The target is a DUF309 domain-containing protein from Rhodospirillales.

Target sequence: MTALQATSPLPTLPGDVVALPARPHHPGTGSVADMALLEEVKQACPERTDPGKWRQNRTYRYGWSLFEAGFYWEAHEVWEPVWLACRPNSLEKSFLRAAIQLTNACLKDAMGKTNAARRLFDEVEGLVSELKTALGAENTSYMGVDMTRFARRES

Starting minibinder sequence: MTEEEREREEIPRLAAFLERRVEELRREARETGDPSARFDLAQFNAIMNSPSYAGMSLLERLRRAYLTIAPD

The two are predicted to dock like this:
């Protein structure tokens, strides 16, 4: 069980935030300590999201660690400032929107809200399709992540 | 119909739906104690009021809220 929570799609790098919340949280809930950690990571977000420097963006990278460990609300939270710091109408803004919506889809799926999850996964699929078109057929990765990571989880 | 005309019609339609849906969720949370209703209300509040969404247009916020809290 714990082995899957330690896996991230990105290679581990020096300076990565490794601490996880004590347990998954819902909007408006959470211990003071877990919220303080999340806020610290969010405040460390670079002012501009440079897709070429994703390796140096600890806020972005922590979002994937959280997501893969099943902390979907927390991943959503740390990716919001990363998304906000993207240039308007950029590929990285579309990519971060897809990542954020993936967390929402997974949240609904975890709650057993099958139709809500389906609607959100459909949106993610559309965003990823547009991103793939813009990147070109030979490019299967963006910001260190293979686009297949956005695929709907089998249940 | 033009894209601008579609957006003008969609905003009041989504707003009206979400207003009714939020009241339904508030009632469910109050009367049943349903954790799912409370979760949906918290997500709606975050989408509409969090500074993290400041770069989103009203229409984008309403569409995101709809996808998130529409009935299962």
């Amino acid at each position: 069980m714990t082995a899957l929570q330690a896996t991230s799609p990105l290679p581990t790098l020096p300076g990565d935030v490794v601490a996880l919340p004590a347990r998954p949280h819902h909007p408006g809930t959470g211990s003071v300590a877990d919220m303080a950690l999340l806020e610290e990571v969010k405040q460390a977000c670079p002012e501009r999201t440079d897709p070429g420097k994703w390796r140096q963006n600890r806020t972005y990278r922590y979002g994937w660690s959280l997501f893969e460990a099943g902390f979907y609300w927390e991943a959503h939270e740390v990716w919001e400032p990363v998304w906000l710091a993207c240039r308007p109408n950029s590929l990285e803004k579309s990519f971060l929107r897809a990542a954020i919506q993936l967390t929402n889809a997974c949240l609904k799926d975890a709650m057993g809200k099958t139709n809500a999850a389906r609607r959100l996964f459909d949106e993610v699929e559309g965003l990823v399709s547009e991103l793939k078109t813009a990147l070109g057929a030979e490019n299967t990765s963006y910001m260190g992540v293979d686009m297949t990571r956005f695929a709907r989880r089998e249940s | 119909m033009t894209e601008e005309e579609r957006e003008r019609e969609e905003i009041p339609r989504l707003a009206a739906f979400l207003e009714r849906r939020v009241e339904e969720l508030r009632r469910e949370a109050r009367e049943t104690g349903d954790p799912s209703a409370r979760f949906d209300l918290a997500q709606f509040n975050a989408i509409m009021n969090s500074p993290s969404y400041a770069g989103m247009s009203l229409l984008e916020r309403l569409r995101r809220a709809y996808l998130t809290i529409a009935p299962d």

All structures and binding outcomes here are computational predictions, and none has been measured.

## Candidate 1: R64Q

Problem: After R64Q in helix 3, does the binder hold the target more or less avidly?

Solution: Far more avidly, the prediction says. The arginine hydrogen-bonds to target Q101 but puts a positive charge beside target R97. Neutral glutamine hydrogen-bonds to both, probably turning a repulsion into an attraction. Binder L67 also gains a backbone hydrogen bond to target R119. This becomes the current lead.

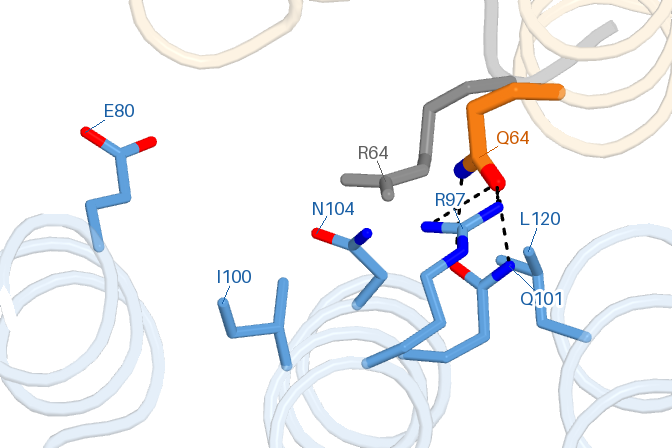
R64Q, with the old side chain in gray, the new one in orange, and target residues including R97 and Q101 in blue. Dashes in these pictures mark polar contacts in a single prediction; a bond that most other predictions lack is treated as absent in the text.

## Candidate 2: Q64N

Problem: How does Q64N change binding to the target?

Solution: It erodes predicted binding. Asparagine offers the same amide on a shorter side chain, keeping the hydrogen bond to target Q101 but losing the one to R97. Reach seems to matter, and Q64 stays.

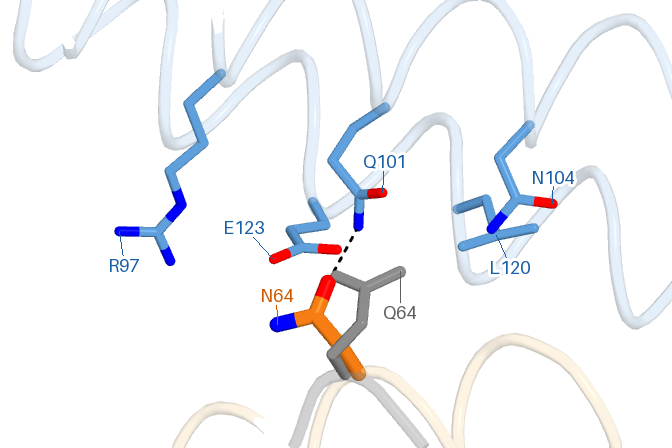
Q64N beside target R97 and Q101.

## Candidate 3: Q64F

Problem: Is binding enhanced by Q64F?

Solution: No, it is predicted to diminish. The ring rests against target Q101 but cannot replace glutamine's hydrogen bonds, which suggests this spot prefers a polar partner. Elsewhere, binder Q43 switches from target K108 to N104, and the bonds from binder S36 and L67 disappear. Glutamine is kept.

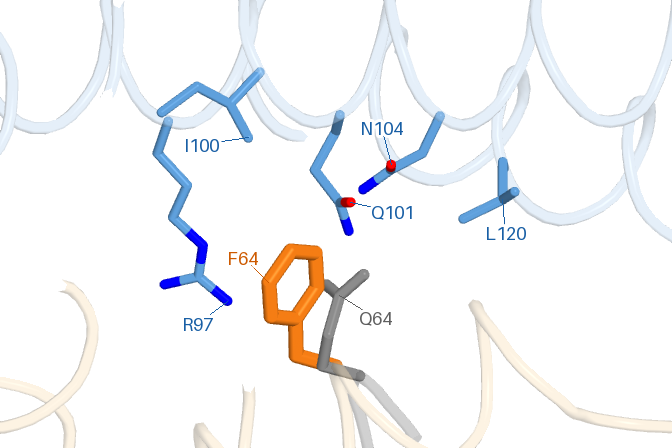
Q64F among target R97, I100 and Q101.

## Candidate 4: I69Y

Problem: Does I69Y in helix 3 make binding more or less avid?

Solution: Far less avid, by prediction. The isoleucine only grazes target R119, yet with tyrosine the binder cannot be placed reliably on the target. That leaves no contacts to explain the loss, and I69 stays.

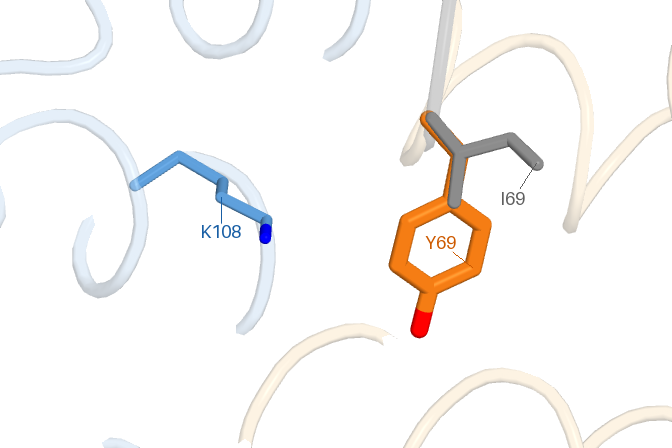
I69Y near target K108.

## Candidate 5: I11V/A54Q

Problem: What does I11V/A54Q do to binding?

Solution: It leaves modelled binding about as it is. Neither binder position 11, in helix 1, nor 54, in a loop, makes lasting contact with the target before or after mutation. The current lead is unchanged.

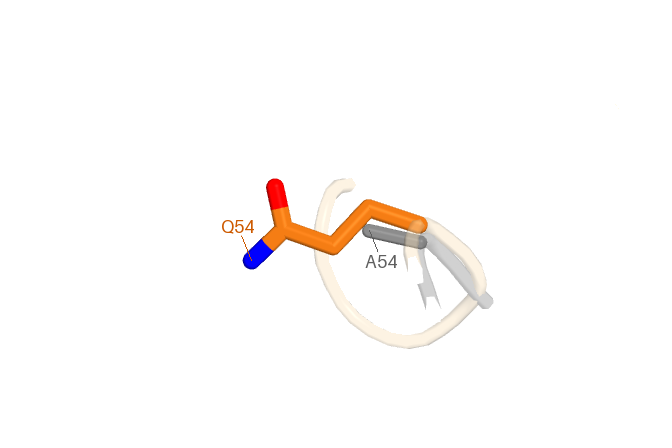
A54Q, with no target residue close enough to draw.

## Candidate 6: D40Q/I69S/D72T

Problem: Does D40Q/I69S/D72T enhance binding?

Solution: No, predicted binding falls sharply, and no dependable pose emerges. In the current lead, D40 in helix 2 forms a salt bridge with target K108, I69 brushes target R119, and the terminal D72 hydrogen-bonds to the backbone of target T114, N115 and A116. Any of the mutations could be responsible, and none is kept.

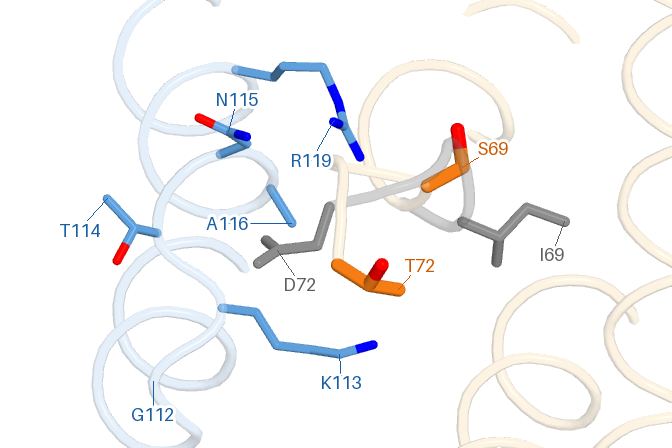
D72T and I69S laid onto the earlier design's pose, near target T114, N115, A116 and R119.

## Candidate 7: S36Y/D72N

Problem: With S36Y/D72N, is the target bound more or less avidly?

Solution: Apparently neither; computed binding looks unchanged. In helix 2, binder Y36 trades serine's hydrogen bond to target K113 for packing against P27, M111 and K113. Binder N72 preserves the aspartate's contacts, hinting that hydrogen bonding matters more than charge there. The current lead stands.

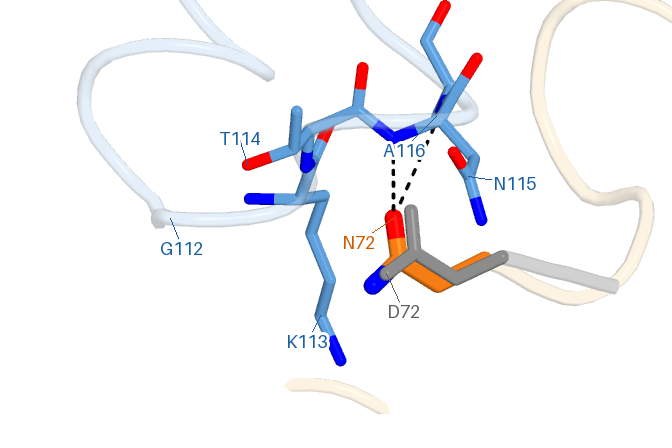
D72N beside target K113, T114, N115 and A116.

## Candidate 8: A70S

Problem: How does A70S, in the binder's tail, affect binding?

Solution: It weakens predicted binding. Alanine and serine make the same backbone hydrogen bond to target R119, so the contacts do not explain the drop. A70 stays.

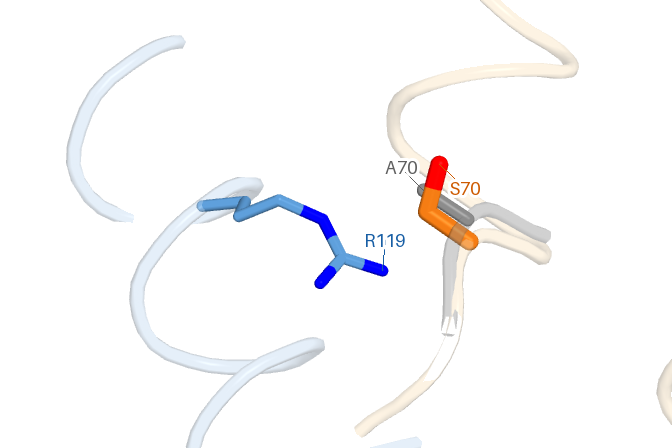
A70S next to target R119.

## Candidate 9: D72A

Problem: Is binding enhanced by the D72A variant?

Solution: No, it is diminished in the model. Alanine only skims target K113 and N115, and the hydrogen bonds to the backbone of T114, N115 and A116 vanish. Those residues begin a target helix, where exposed backbone NH groups probably welcome aspartate's oxygens as a cap. D72 is retained.

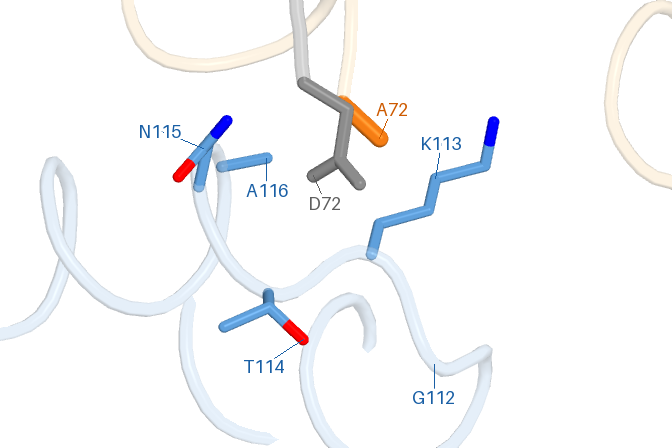
D72A facing target K113, T114, N115 and A116.

## Candidate 10: S36D/F39I

Problem: After S36D/F39I in helix 2, is binding more or less avid?

Solution: More avid, the prediction suggests. Binder D36 lies against target M111 and K113 in place of serine's hydrogen bond, and its negative charge may suit the lysine. Binder I39 keeps phenylalanine's hydrophobic contacts with target L107 and M111, and touches H26 instead of P27.

Binder A42 also settles against target P27 and W73, while some contacts lapse, including binder Q64's bond to target Q101. Neither mutation can claim the gain alone, and both enter the current lead.

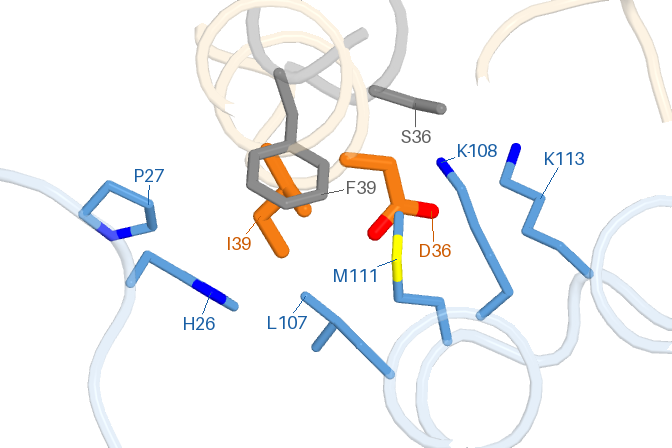
S36D and F39I among target H26, P27, L107, M111 and K113.

## Candidate 11: D72R

Problem: What effect does D72R have on binding?

Solution: It severely erodes predicted binding. Arginine keeps only a backbone hydrogen bond to target N115. The pose shifts, and packing against target L107, W73 and L84 is lost. A long, positive side chain is probably a poor cap for the start of a helix, especially beside target K113. The aspartate stays.

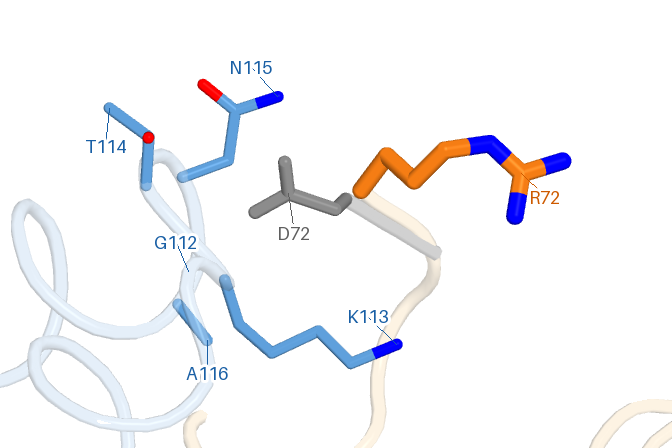
D72R near target K113, T114, N115 and A116.

## Candidate 12: T68F

Problem: Does T68F in helix 3 enhance binding?

Solution: Yes, modelled binding is enhanced. The backbone hydrogen bond to target K108 survives, and the ring adds packing against N104, L107 and K108, apparently filling space that threonine leaves open. Binder Y53 and M56 also meet target W83, and binder Q64 regains its bond to Q101, though a few other contacts slip. F68 joins the current lead.

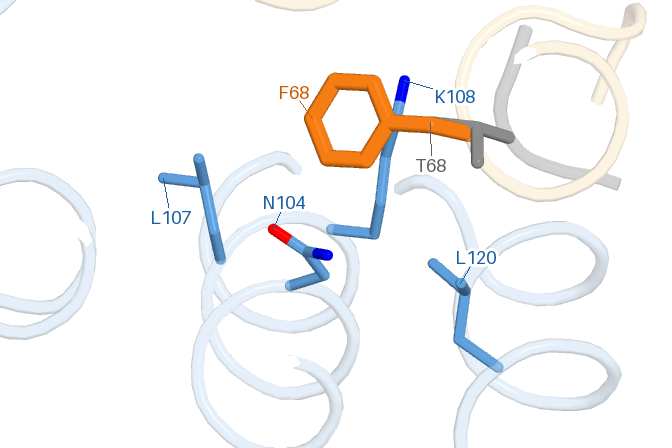
T68F against target N104, L107 and K108.

## Candidate 13: D40T/F68W

Problem: Does the D40T/F68W variant bind more or less avidly?

Solution: Much less avidly, according to the prediction. Binder T40 replaces the salt bridge to target K108 with a hydrogen bond, while W68 touches the same residues as phenylalanine. A salt bridge from binder D36 to target K113 also goes. Lost charge, extra bulk or both may be at fault, and the pair is dropped.

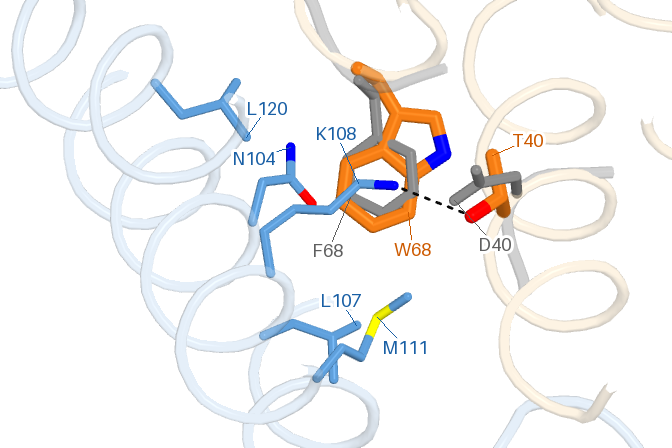
D40T and F68W around target N104, L107, K108 and M111.

## Candidate 14: A46K

Problem: How does A46K in helix 2 change binding?

Solution: It leaves predicted binding about level. Alanine has no consistent partner, whereas lysine lies along target W73 and H76 and forms salt bridges with E77 and E80. The cost of pulling charged groups away from water may offset these contacts. The current lead keeps A46.

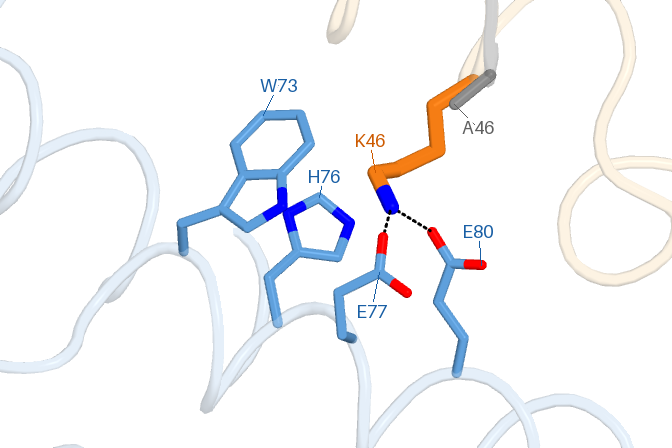
A46K with target W73, H76, E77 and E80.

## Candidate 15: A29V/Q43M/A46K

Problem: Is binding enhanced by A29V/Q43M/A46K?

Solution: Yes, it is predicted to improve. In helix 2, binder M43 touches target W73 and H76, where glutamine packs only against W73. Binder K46 again bridges to target E77 and E80, while position 29 in helix 1 stays out of steady contact.

Methionine's flexible, nonpolar chain plausibly suits those rings. Since A46K alone changes little, Q43M is a tempting explanation, but it is not isolated and the mutations may cooperate. All three pass into the current lead.

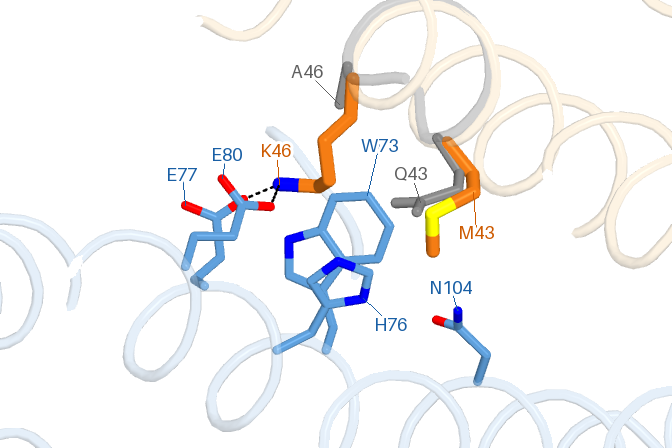
Q43M and A46K alongside target W73, H76, E77 and E80.

## Candidate 16: K46Y/P71W

Problem: After K46Y/P71W, is the target held more or less avidly?

Solution: Far less avidly, in the model. Binder Y46 touches target H76 and E77 but forfeits the salt bridges. In the tail, W71 keeps proline's backbone hydrogen bond to target R119. Because alanine at 46 does about as well as lysine, lost charge seems an incomplete explanation; tyrosine's bulk or the loss of proline's rigidity may contribute. Neither mutation is kept.

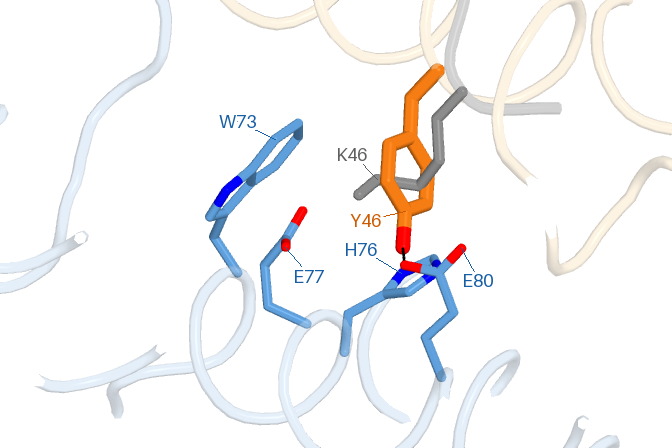
K46Y beside target H76, E77 and E80.

## Candidate 17: D40E/A70D

Problem: What does D40E/A70D do to binding?

Solution: It lowers computed binding. Binder E40 still pairs with target K108 and now touches M111, while binder D70 swaps a backbone hydrogen bond to target R119 for a salt bridge. However, binder D36 loses its bridge to target K113, and binder L67 its backbone bond to R119. The new side chains may unsettle their neighbors, and the current lead stands.

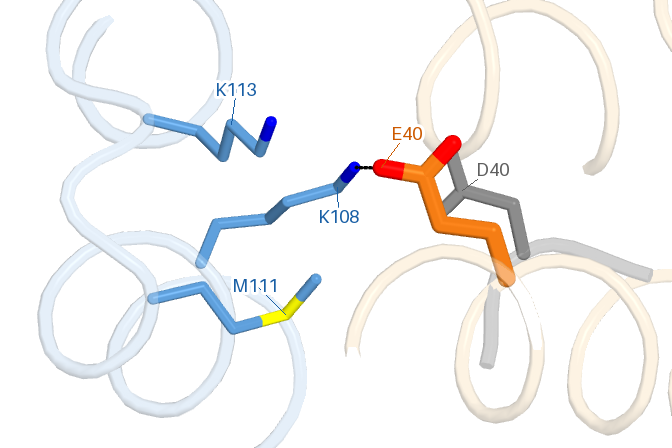
D40E near target K108, M111 and K113.

## Candidate 18: K46R

Problem: Does K46R enhance binding?

Solution: No, predicted binding is essentially unaltered. Arginine keeps the packing and the salt bridge to target E80, and exchanges the E77 bridge for hydrogen bonds to H76 and the W73 backbone. It looks like an even trade, and K46 stays.

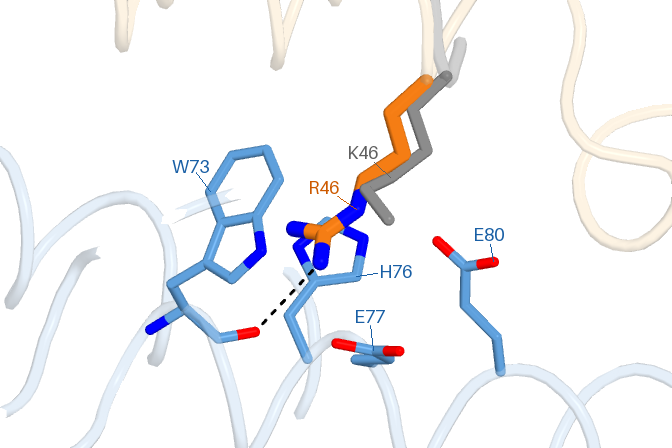
K46R among target W73, H76, E77 and E80.

## Candidate 19: M43Q/F68S

Problem: With M43Q/F68S, is binding more or less avid?

Solution: Less avid, the prediction indicates. Binder Q43 keeps contact with target W73 and hydrogen-bonds to K108, but lets go of H76. Binder S68 retains the backbone bond to K108 without any of the ring's packing. Reduced nonpolar contact is the likely cause, though each mutation's share is unknown. Both are set aside.

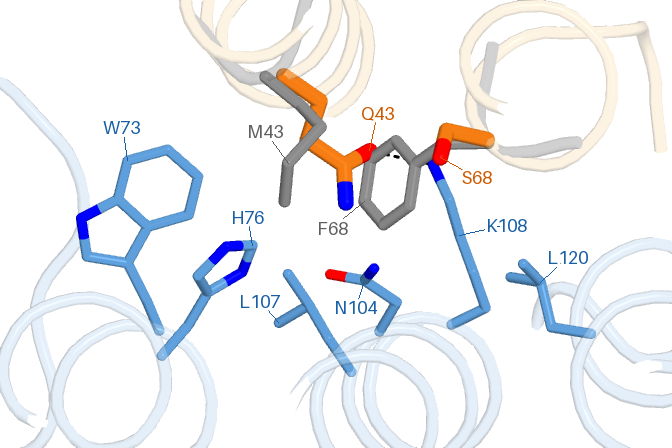
M43Q and F68S with target W73, H76, N104, L107 and K108.

## What this target wants

The best design overall is candidate 15, which carries A29V/S36D/F39I/Q43M/A46K/R64Q/T68F and is predicted to bind far better than the starting minibinder.

Final sequence: MTEEEREREEIPRLAAFLERRVEELRREVRETGDPDARIDLAMFNKIMNSPSYAGMSLLERLRQAYLFIAPD

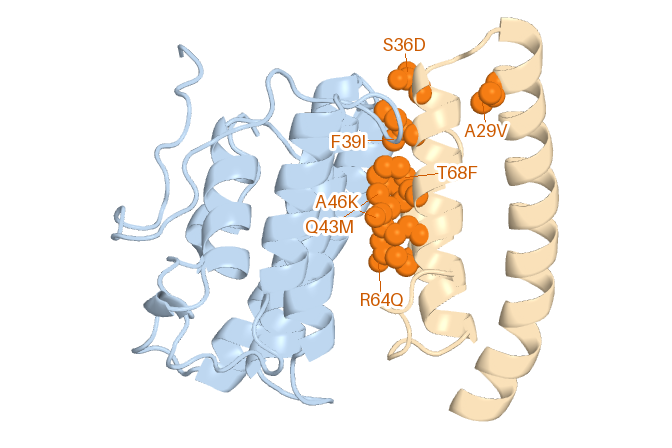
The final complex, with the target in pale blue, the binder in pale orange, and side chains that differ from the start as orange spheres.

The predictions speak most clearly about binder helix 3 and the tail, where single mutations isolate the effects. They favor glutamine at 64, near target R97 and Q101, over a positive, shorter or aromatic side chain. At 68 they favor phenylalanine, lying against target N104, L107 and K108. Position 72 does best with a short hydrogen-bond acceptor for the backbone of target T114, N115 and A116: aspartate, or probably asparagine.

Along binder helix 2, the evidence comes mostly from combined mutations. The favored arrangement has aspartates at 36 and 40 facing target K113 and K108, isoleucine at 39 against H26 and M111, and methionine at 43 against W73 and H76. Lysine or arginine at 46 complements the acidic patch around target E80, although lysine alone brings no clear predicted gain.

In the binder, the predictions argue against alanine or arginine at 72, tyrosine at 69 and serine at 70. Every combination that replaces D40 also fares worse, as do those with tryptophan at 68 or 71 or tyrosine at 46, though the blame cannot be divided. An added salt bridge does not guarantee better predicted binding, and a residue that hardly meets the target is not always free to change.